The target is a chemokine interleukin-8-like domain-containing protein from Cichlidae.

Target sequence: MKTLSLTVGLLLVLFTAVNSPDFCCFHFFDKRIPKANIVSIVKTHRQCSTPAFVIKTPRRLLCVKQTAEWAKEQFVNQKR

Starting antibody Fv, numbered sequentially along each chain: VH: QVQLQESGPGLVKPSETLSLTCTVSGFSVASYDWHWVRQAPGKGLEWLGVISILKKTHYNTPFTSRLTISVDTSKNQFSLKLSSVTAADTAVYYCARELNTNLDHWGQGTLVTVSS VL: EIVLTQSPDFQSVTPKEKVTITCRASQSVDDDLHWYQQKPDQSPKLLIKHASELESGIPSRFSGSGSGTDFTLTINSLEAEDAATYYCQQDYGLLDTFGQGTKLEIK

Modelled complex:
Amino acid sequence: MKTLSLTVGLLLVLFTAVNSPDFCCFHFFDKRIPKANIVSIVKTHRQCSTPAFVIKTPRRLLCVKQTAEWAKEQFVNQKR
Amino acid sequence: QVQLQESGPGLVKPSETLSLTCTVSGFSVASYDWHWVRQAPGKGLEWLGVISILKKTHYNTPFTSRLTISVDTSKNQFSLKLSSVTAADTAVYYCARELNTNLDHWGQGTLVTVSS
Amino acid sequence: EIVLTQSPDFQSVTPKEKVTITCRASQSVDDDLHWYQQKPDQSPKLLIKHASELESGIPSRFSGSGSGTDFTLTINSLEAEDAATYYCQQDYGLLDTFGQGTKLEIK
């Protein structure tokens, strides 16, 4: 219950922060992020000109292109 | 083009609050993490803190009780308040943008002198 | 706190020589170690990202190496314009730190 509650809370905070037409990524982090450092992954709003993942790590948010294969894999695995 | 400009009083009296604003142009202040770094005359760089996109702050340990970093999205600015200042807080204060984990843009810096 | 210790604090160097500056971290920071150049009366400028990645627009005579706790900034064939103070910086933990700086002067 504790772990599930914390994970849901973190994902919800990230979703509300980036689910806005005004929040879009313009610069992209081009290094692989280790799975252990990925807290959550969400997509930017569909109205953004460049599709992006926003990835939360313990320290920061990073923008990654949706064309990055490692990020697509992690996004799919997160939802399972 | 991103430009950062620090502003605020150049002279602050001891025990008062140092207040600085960084005005951001080129991109939304809401889209990046923002840092404050200072440099006492003739000394090295000292990291003060960061405010994240989620408005979470991390402050360097000596400053946790005195430092506040905040964002004003309507003015496209972020700011620093440092309370209970002493002469040891005399420094050039820089604001900086974090892009992809690095401080890639810095303001020109503003000197703040703490003196009676 | 992750302490970064640079060596040397000061170096007087001859143009066209190779210069090496070291940065030692008090604990592993993986490759989350970055280098900045600060010329007199100027803001710091990013040189090297993630230990070894040259920032765009930085001359190729600058290079970085290392991982974990021991890092090196190298200037191959020093030029007069490279006279500056150099700082390492880590962002591995929640709190960033800078090294104390290394001042390079031209003989």
């Amino acid at each position: 219950m504790k772990t599930l509650s914390l994970t849901v809370g973190l994902l919800l905070v990230l979703f509300t922060a980036v689910n806005s037409p005004d929040f879009c990524c313009f610069h992209f982090f081009d290094k692989r992020i280790p799975k252990a450092n990925i807290v959550s992954i969400v997509k930017t709003h569909r109205q953004c000109s460049t599709p992006a993942f926003v990835i939360k790590t313990p320290r920061r948010l990073l923008c990654v292109k949706q064309t990055a294969e490692w990020a697509k894999e992690q996004f799919v695995n997160q939802k399972r | 083009q991103v430009q950062l400009q620090e502003s605020g009083p150049g002279l602050v009296k001891p025990s008062e609050t140092l207040s600085l604003t960084c005005t951001v142009s080129g991109f939304s202040v809401a889209s990046y993490d923002w840092h404050w770094v200072r440099q006492a005359p003739g000394k090295g760089l000292e990291w003060l803190g960061v405010i994240s996109i989620l408005k979470k702050t991390h402050y360097n340990t000596p400053f946790t009780s005195r430092l506040t970093i905040s964002v004003d999205t309507s003015k496209n600015q972020f700011s620093l308040k440092l309370s209970s200042v002493t002469a040891a807080d005399t420094a050039v204060y820089y604001c900086a943008r974090e892009l992809n984990t690095n401080l890639d843009h810095w303001g020109q810096g503003t000197l703040v002198t703490v003196s009676s | 706190e992750i302490v970064l210790t640079q060596s040397p604090d000061f170096q007087s160097v001859t143009p066209k020589e190779k210069v090496t500056i070291t940065c030692r971290a008090s604990q592993s920071v993986d490759d989350d170690l970055h280098w900045y150049q600060q010329k007199p009366d100027q803001s710091p400028k990013l040189l090297i990202k993630h230990a070894s990645e040259l920032e765009s627009g930085i001359p190729s005579r600058f290079s970085g190496s290392g991982s974990g706790t021991d890092f090196t900034l190298t200037i191959n064939s020093l030029e007069a314009e490279d006279a500056a103070t150099y700082y390492c910086q880590q962002d591995y933990g929640l709190l960033d730190t800078f090294g104390q700086g290394t001042k390079l002067e031209i003989k």

All structures here are computer models, and all effects on binding are predicted from them rather than measured.

## Round 1: VL D91S

VL D91, in CDR-L3, forms a salt bridge with target R60 and a backbone hydrogen bond to target R59. Swapping it for serine reduces predicted binding. The variant has no reliable pose, but losing the negative charge beside an arginine is a likely cause.

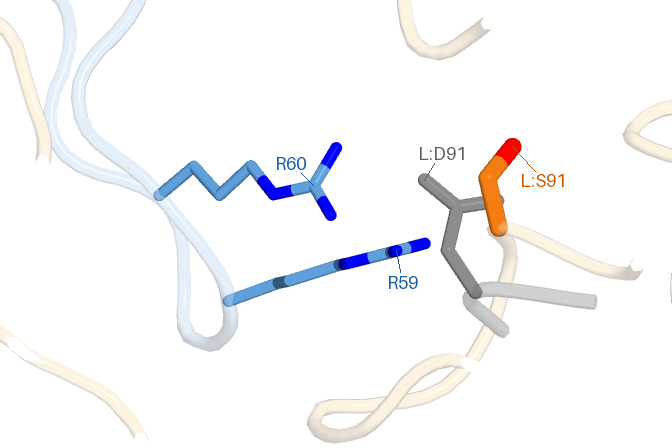
VL D91S with target R59 and R60, showing the old side chain in gray, the new one in orange and target residues in blue. Throughout, dashed lines are the polar contacts of just the one model drawn; the discussion ignores those that don't recur across predictions.

## Round 2: VH T101E

VH T101, in CDR-H3, rests against target F29 and R60. With glutamate here, the antibody is predicted to bind more weakly. Its placement becomes uncertain. Despite the nearby arginine, a longer, charged side chain may fit poorly against the phenylalanine ring.

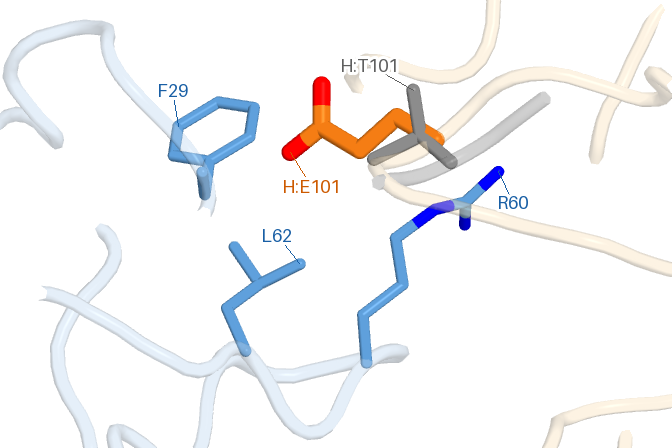
VH T101E with target F29, R60 and L62.

## Round 3: VH N100G

The neighboring VH N100 hydrogen-bonds to the backbone of target F28 and F29 and lies against F29. Predicted binding falls when it becomes glycine, and no dependable pose emerges. Glycine lacks the amide for those bonds and may also loosen the loop.

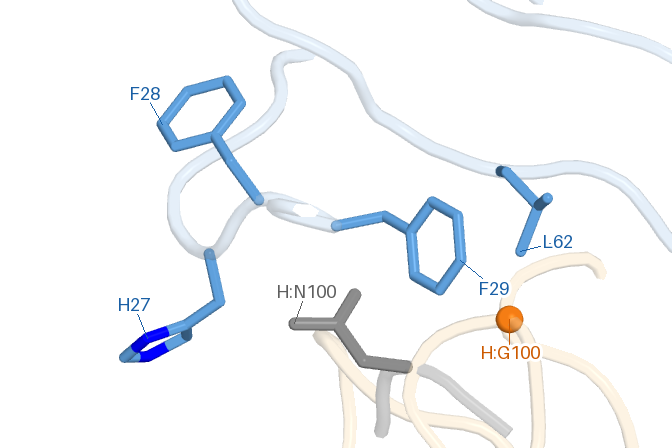
VH N100G with target H27, F28, F29 and L62.

## Round 4: VH S52T

VH S52, in CDR-H2, has no consistent contact with the target. Threonine improves predicted binding, and the swap is carried forward. The new residue only grazes target R59, so contacts hardly explain the gain; its branched side chain may steady the loop.

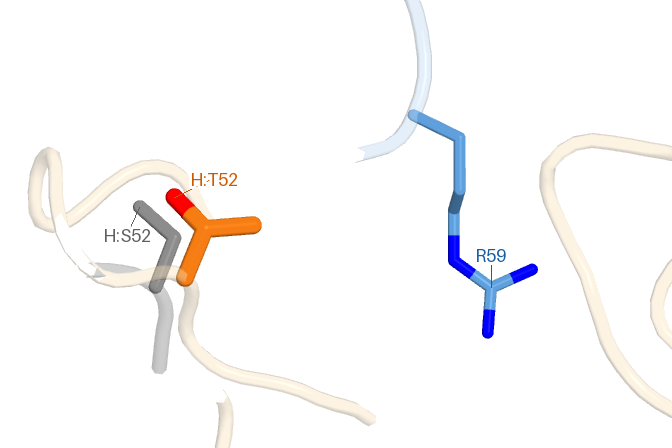
VH S52T with target R59.

## Round 5: VH N100G

The glycine swap returns, now alongside VH T52, where VH N100 still contacts target F29 and bonds to the F28 and F29 backbone. Predicted binding drops sharply relative to the best design so far. Again the complex cannot be modelled reliably, which supports a role for the asparagine as an anchor.

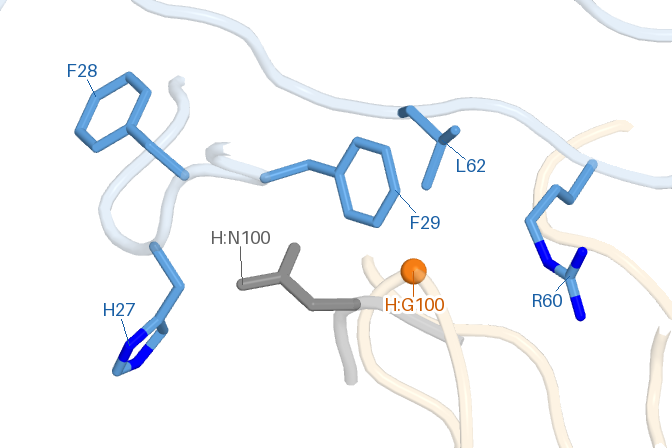
VH N100G, laid onto the earlier design's pose, with target H27, F28, F29, R60 and L62.

## Round 6: VL L94V

VL L94, in CDR-L3, sits against target P58 and R59. The valine variant is predicted to bind more weakly. It makes a backbone hydrogen bond to R59 but loses the packing, probably because valine lacks leucine's reach.

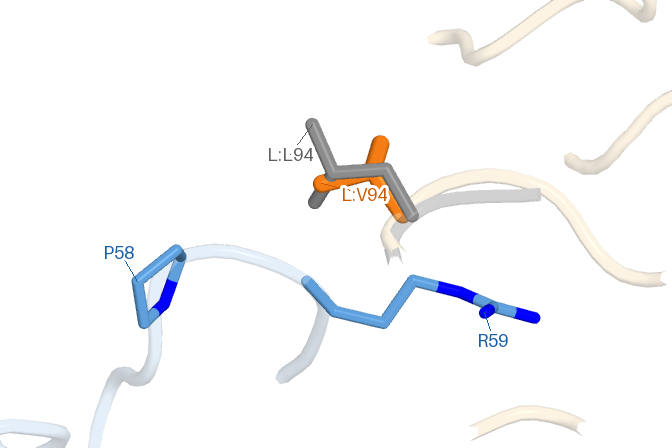
VL L94V with target P58 and R59.

## Round 7: VL E53K

VL E53, in CDR-L2, holds its negative charge close to that of target D30. Swapping in lysine improves predicted binding, and the change is kept. VL K53 forms a salt bridge with D30, so the gain likely comes from turning repulsion into attraction.

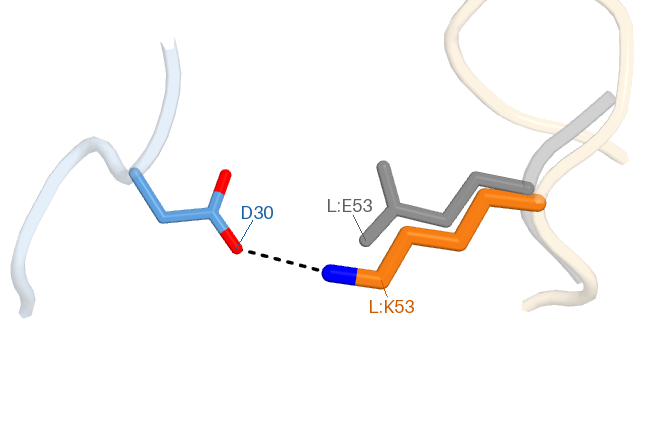
VL E53K with target D30.

## Round 8: VH H58F

VH H58, in CDR-H2, only brushes target P58 and R59. With phenylalanine, the antibody is predicted to bind more tightly and becomes the best design so far. The new ring lies against R59, and its nonpolar face may suit the arginine better. Elsewhere, VL L94 gains a backbone hydrogen bond to R59, while VH I53 loses its packing against target L61.

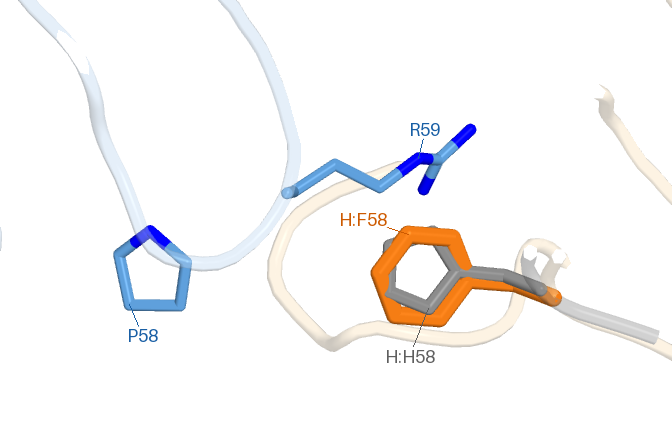
VH H58F with target P58 and R59.

## Round 9: VH Y32L

VH Y32, in CDR-H1, makes glancing contact with target H27. Leucine leaves predicted binding essentially unchanged, so tyrosine stays. The leucine finds no steady partner, suggesting that the original contact contributes little.

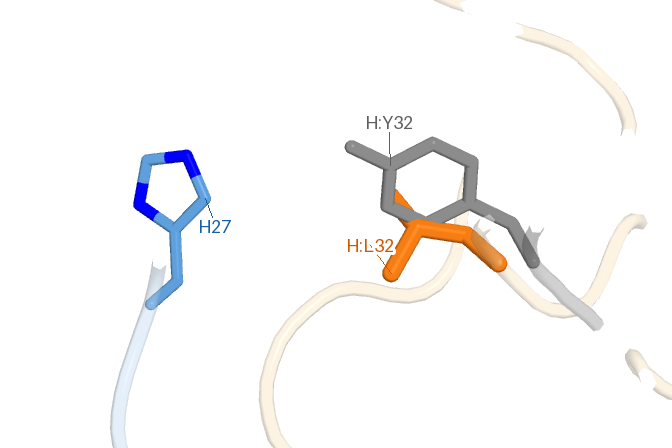
VH Y32L with target H27.

## Round 10: VL D91Q

VL D91, still in its salt bridge with target R60, now becomes glutamine. Predicted binding is reduced. Glutamine hydrogen-bonds to R60 through both backbone and side chain. Salt bridges appear from VH D33 to target R59 and from VL D32 to target K31, and VH V50 settles against R59, but VH T101 loses its packing with target F29. With serine also falling short, the charge at VL 91 appears to matter.

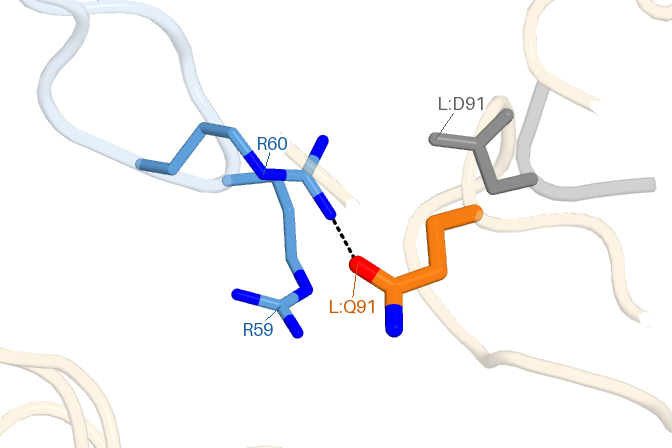
VL D91Q with target R59 and R60.

## Round 11: VH D33E

VH D33, in CDR-H1, just reaches target R60. Lengthening it to glutamate weakens predicted binding. Yet the glutamate lies along R60 and hydrogen-bonds to the backbone of target L61, while VH I53 regains its packing against L61. These added contacts do not explain the loss.

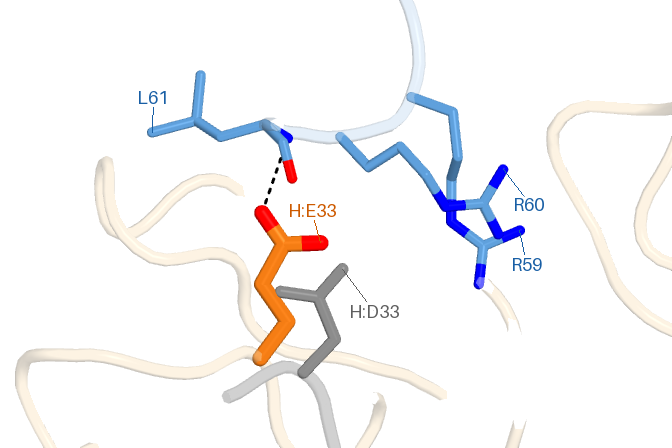
VH D33E with target R59, R60 and L61.

## Round 12: VH V50Y

VH V50, in CDR-H2, has marginal contact with target R59. The tyrosine variant is predicted to bind much more weakly. Tyrosine presses against R59 and hydrogen-bonds to its side chain and backbone; VL D91 also gains a backbone hydrogen bond to R59, and VH I53 meets target L61. However, R59 loses its packing with VH F58, its salt bridge with VH E98 and its hydrogen bond with VL L94. The bulky ring probably displaces more valuable partners.

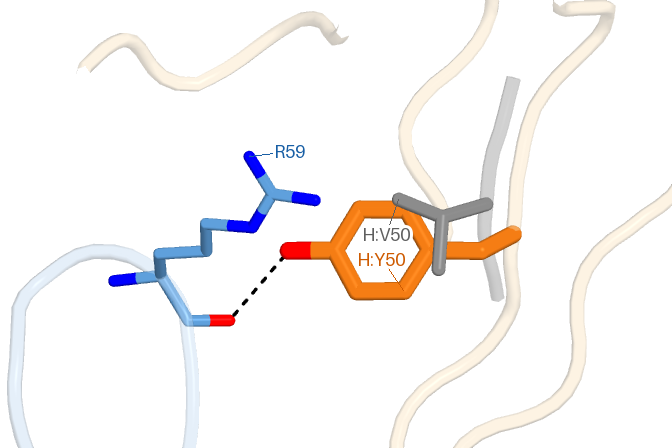
VH V50Y with target R59.

## Round 13: VH E98W

VH E98, in CDR-H3, forms salt bridges with target R59 and R60. Tryptophan greatly reduces predicted binding and leaves the pose unresolved. A large neutral ring cannot balance the arginines' charge and may crowd them as well.

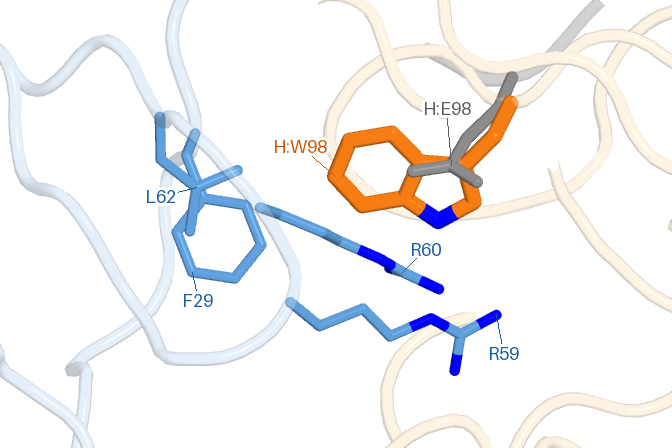
VH E98W with target F29, R59, R60 and L62.

## Round 14: VH F58P

VH F58, whose ring rests against target R59, is swapped for proline. Predicted binding falls steeply, and the models give no trustworthy arrangement. Losing the ring is one likely cost, and proline's constrained backbone may also distort this end of CDR-H2.

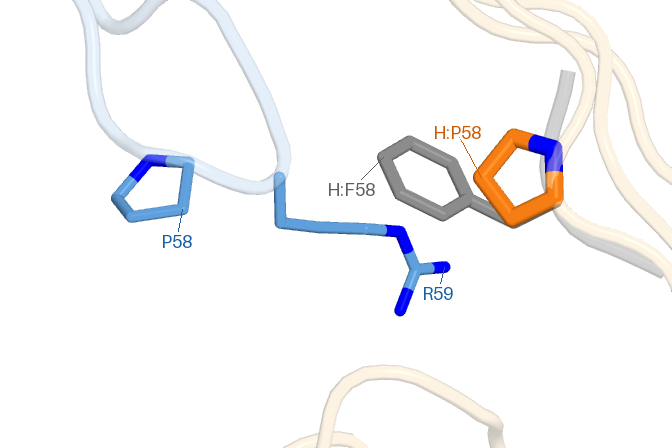
VH F58P, laid onto the earlier design's pose, with target P58 and R59.

## Round 15: VH I53L

VH I53, in CDR-H2, only skims target L61 in the best design so far. With leucine, predicted binding is about the same, and isoleucine is retained. Leucine makes fuller contact with L61, which suggests that closer packing here adds little.

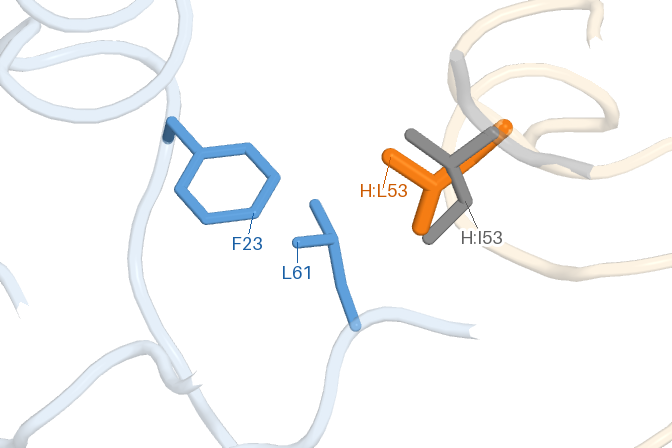
VH I53L with target F23 and L61.

## Round 16: VL H50W

VL H50, in CDR-L2, lies against target K31. Tryptophan makes no appreciable difference to predicted binding, so histidine remains. The larger ring keeps the K31 contact and also reaches target F29; there seems to be room for it, but no net benefit.

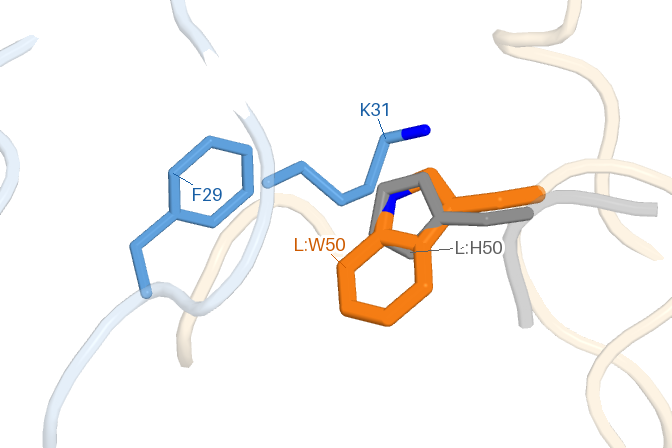
VL H50W with target F29 and K31.

## What the predictions favor

The best design overall combines VH S52T, VH H58F and VL E53K. It is predicted to bind far more tightly than the starting antibody, with a confidently modelled interface.

Final sequence: VH: QVQLQESGPGLVKPSETLSLTCTVSGFSVASYDWHWVRQAPGKGLEWLGVITILKKTFYNTPFTSRLTISVDTSKNQFSLKLSSVTAADTAVYYCARELNTNLDHWGQGTLVTVSS VL: EIVLTQSPDFQSVTPKEKVTITCRASQSVDDDLHWYQQKPDQSPKLLIKHASKLESGIPSRFSGSGSGTDFTLTINSLEAEDAATYYCQQDYGLLDTFGQGTKLEIK

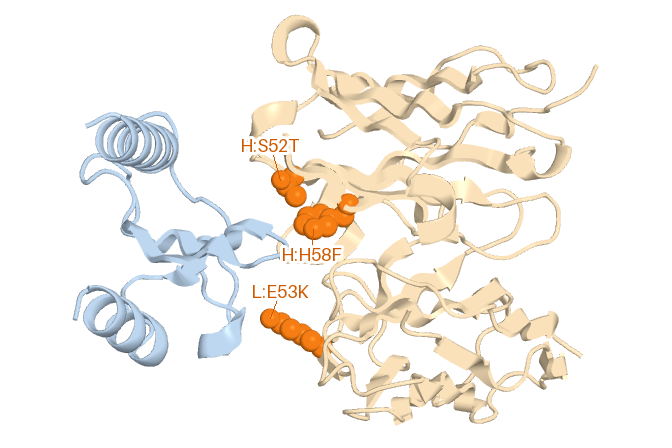
The whole final complex, with the target in pale blue, the binder in pale orange and the side chains that differ from the start as orange spheres.

The predictions favor acidic partners around target R59 and R60: VH E98 pairs with both, VL D91 with R60 and VL D96 with R59. Packing completes this site, with phenylalanine at VH 58 against R59, leucine at VL 94 against target P58 and R59, and a compact threonine at VH 101 against target F29 and R60. Threonine is also preferred to serine at VH 52, despite scant contact.

Along the target loop from H27 to K31, the models favor asparagine at VH 100 to bond to the backbone and lysine at VL 53 to pair with D30. VL D31 and VL H50 meet target K31, while VH L99 covers target H27 and, beyond this loop, VH L54 covers target K56 and L61. VH 32, VH 53 and VL 50 tolerate the swaps tried.

The predictions argue against neutralizing VL D91 or VH E98, shortening VL L94, lengthening VH D33, or placing glycine at VH 100, glutamate at VH 101, proline at VH 58 or a bulky ring at VH 50. Extra contacts alone do not ensure better predicted binding, particularly when they cost the target's arginines an existing salt bridge.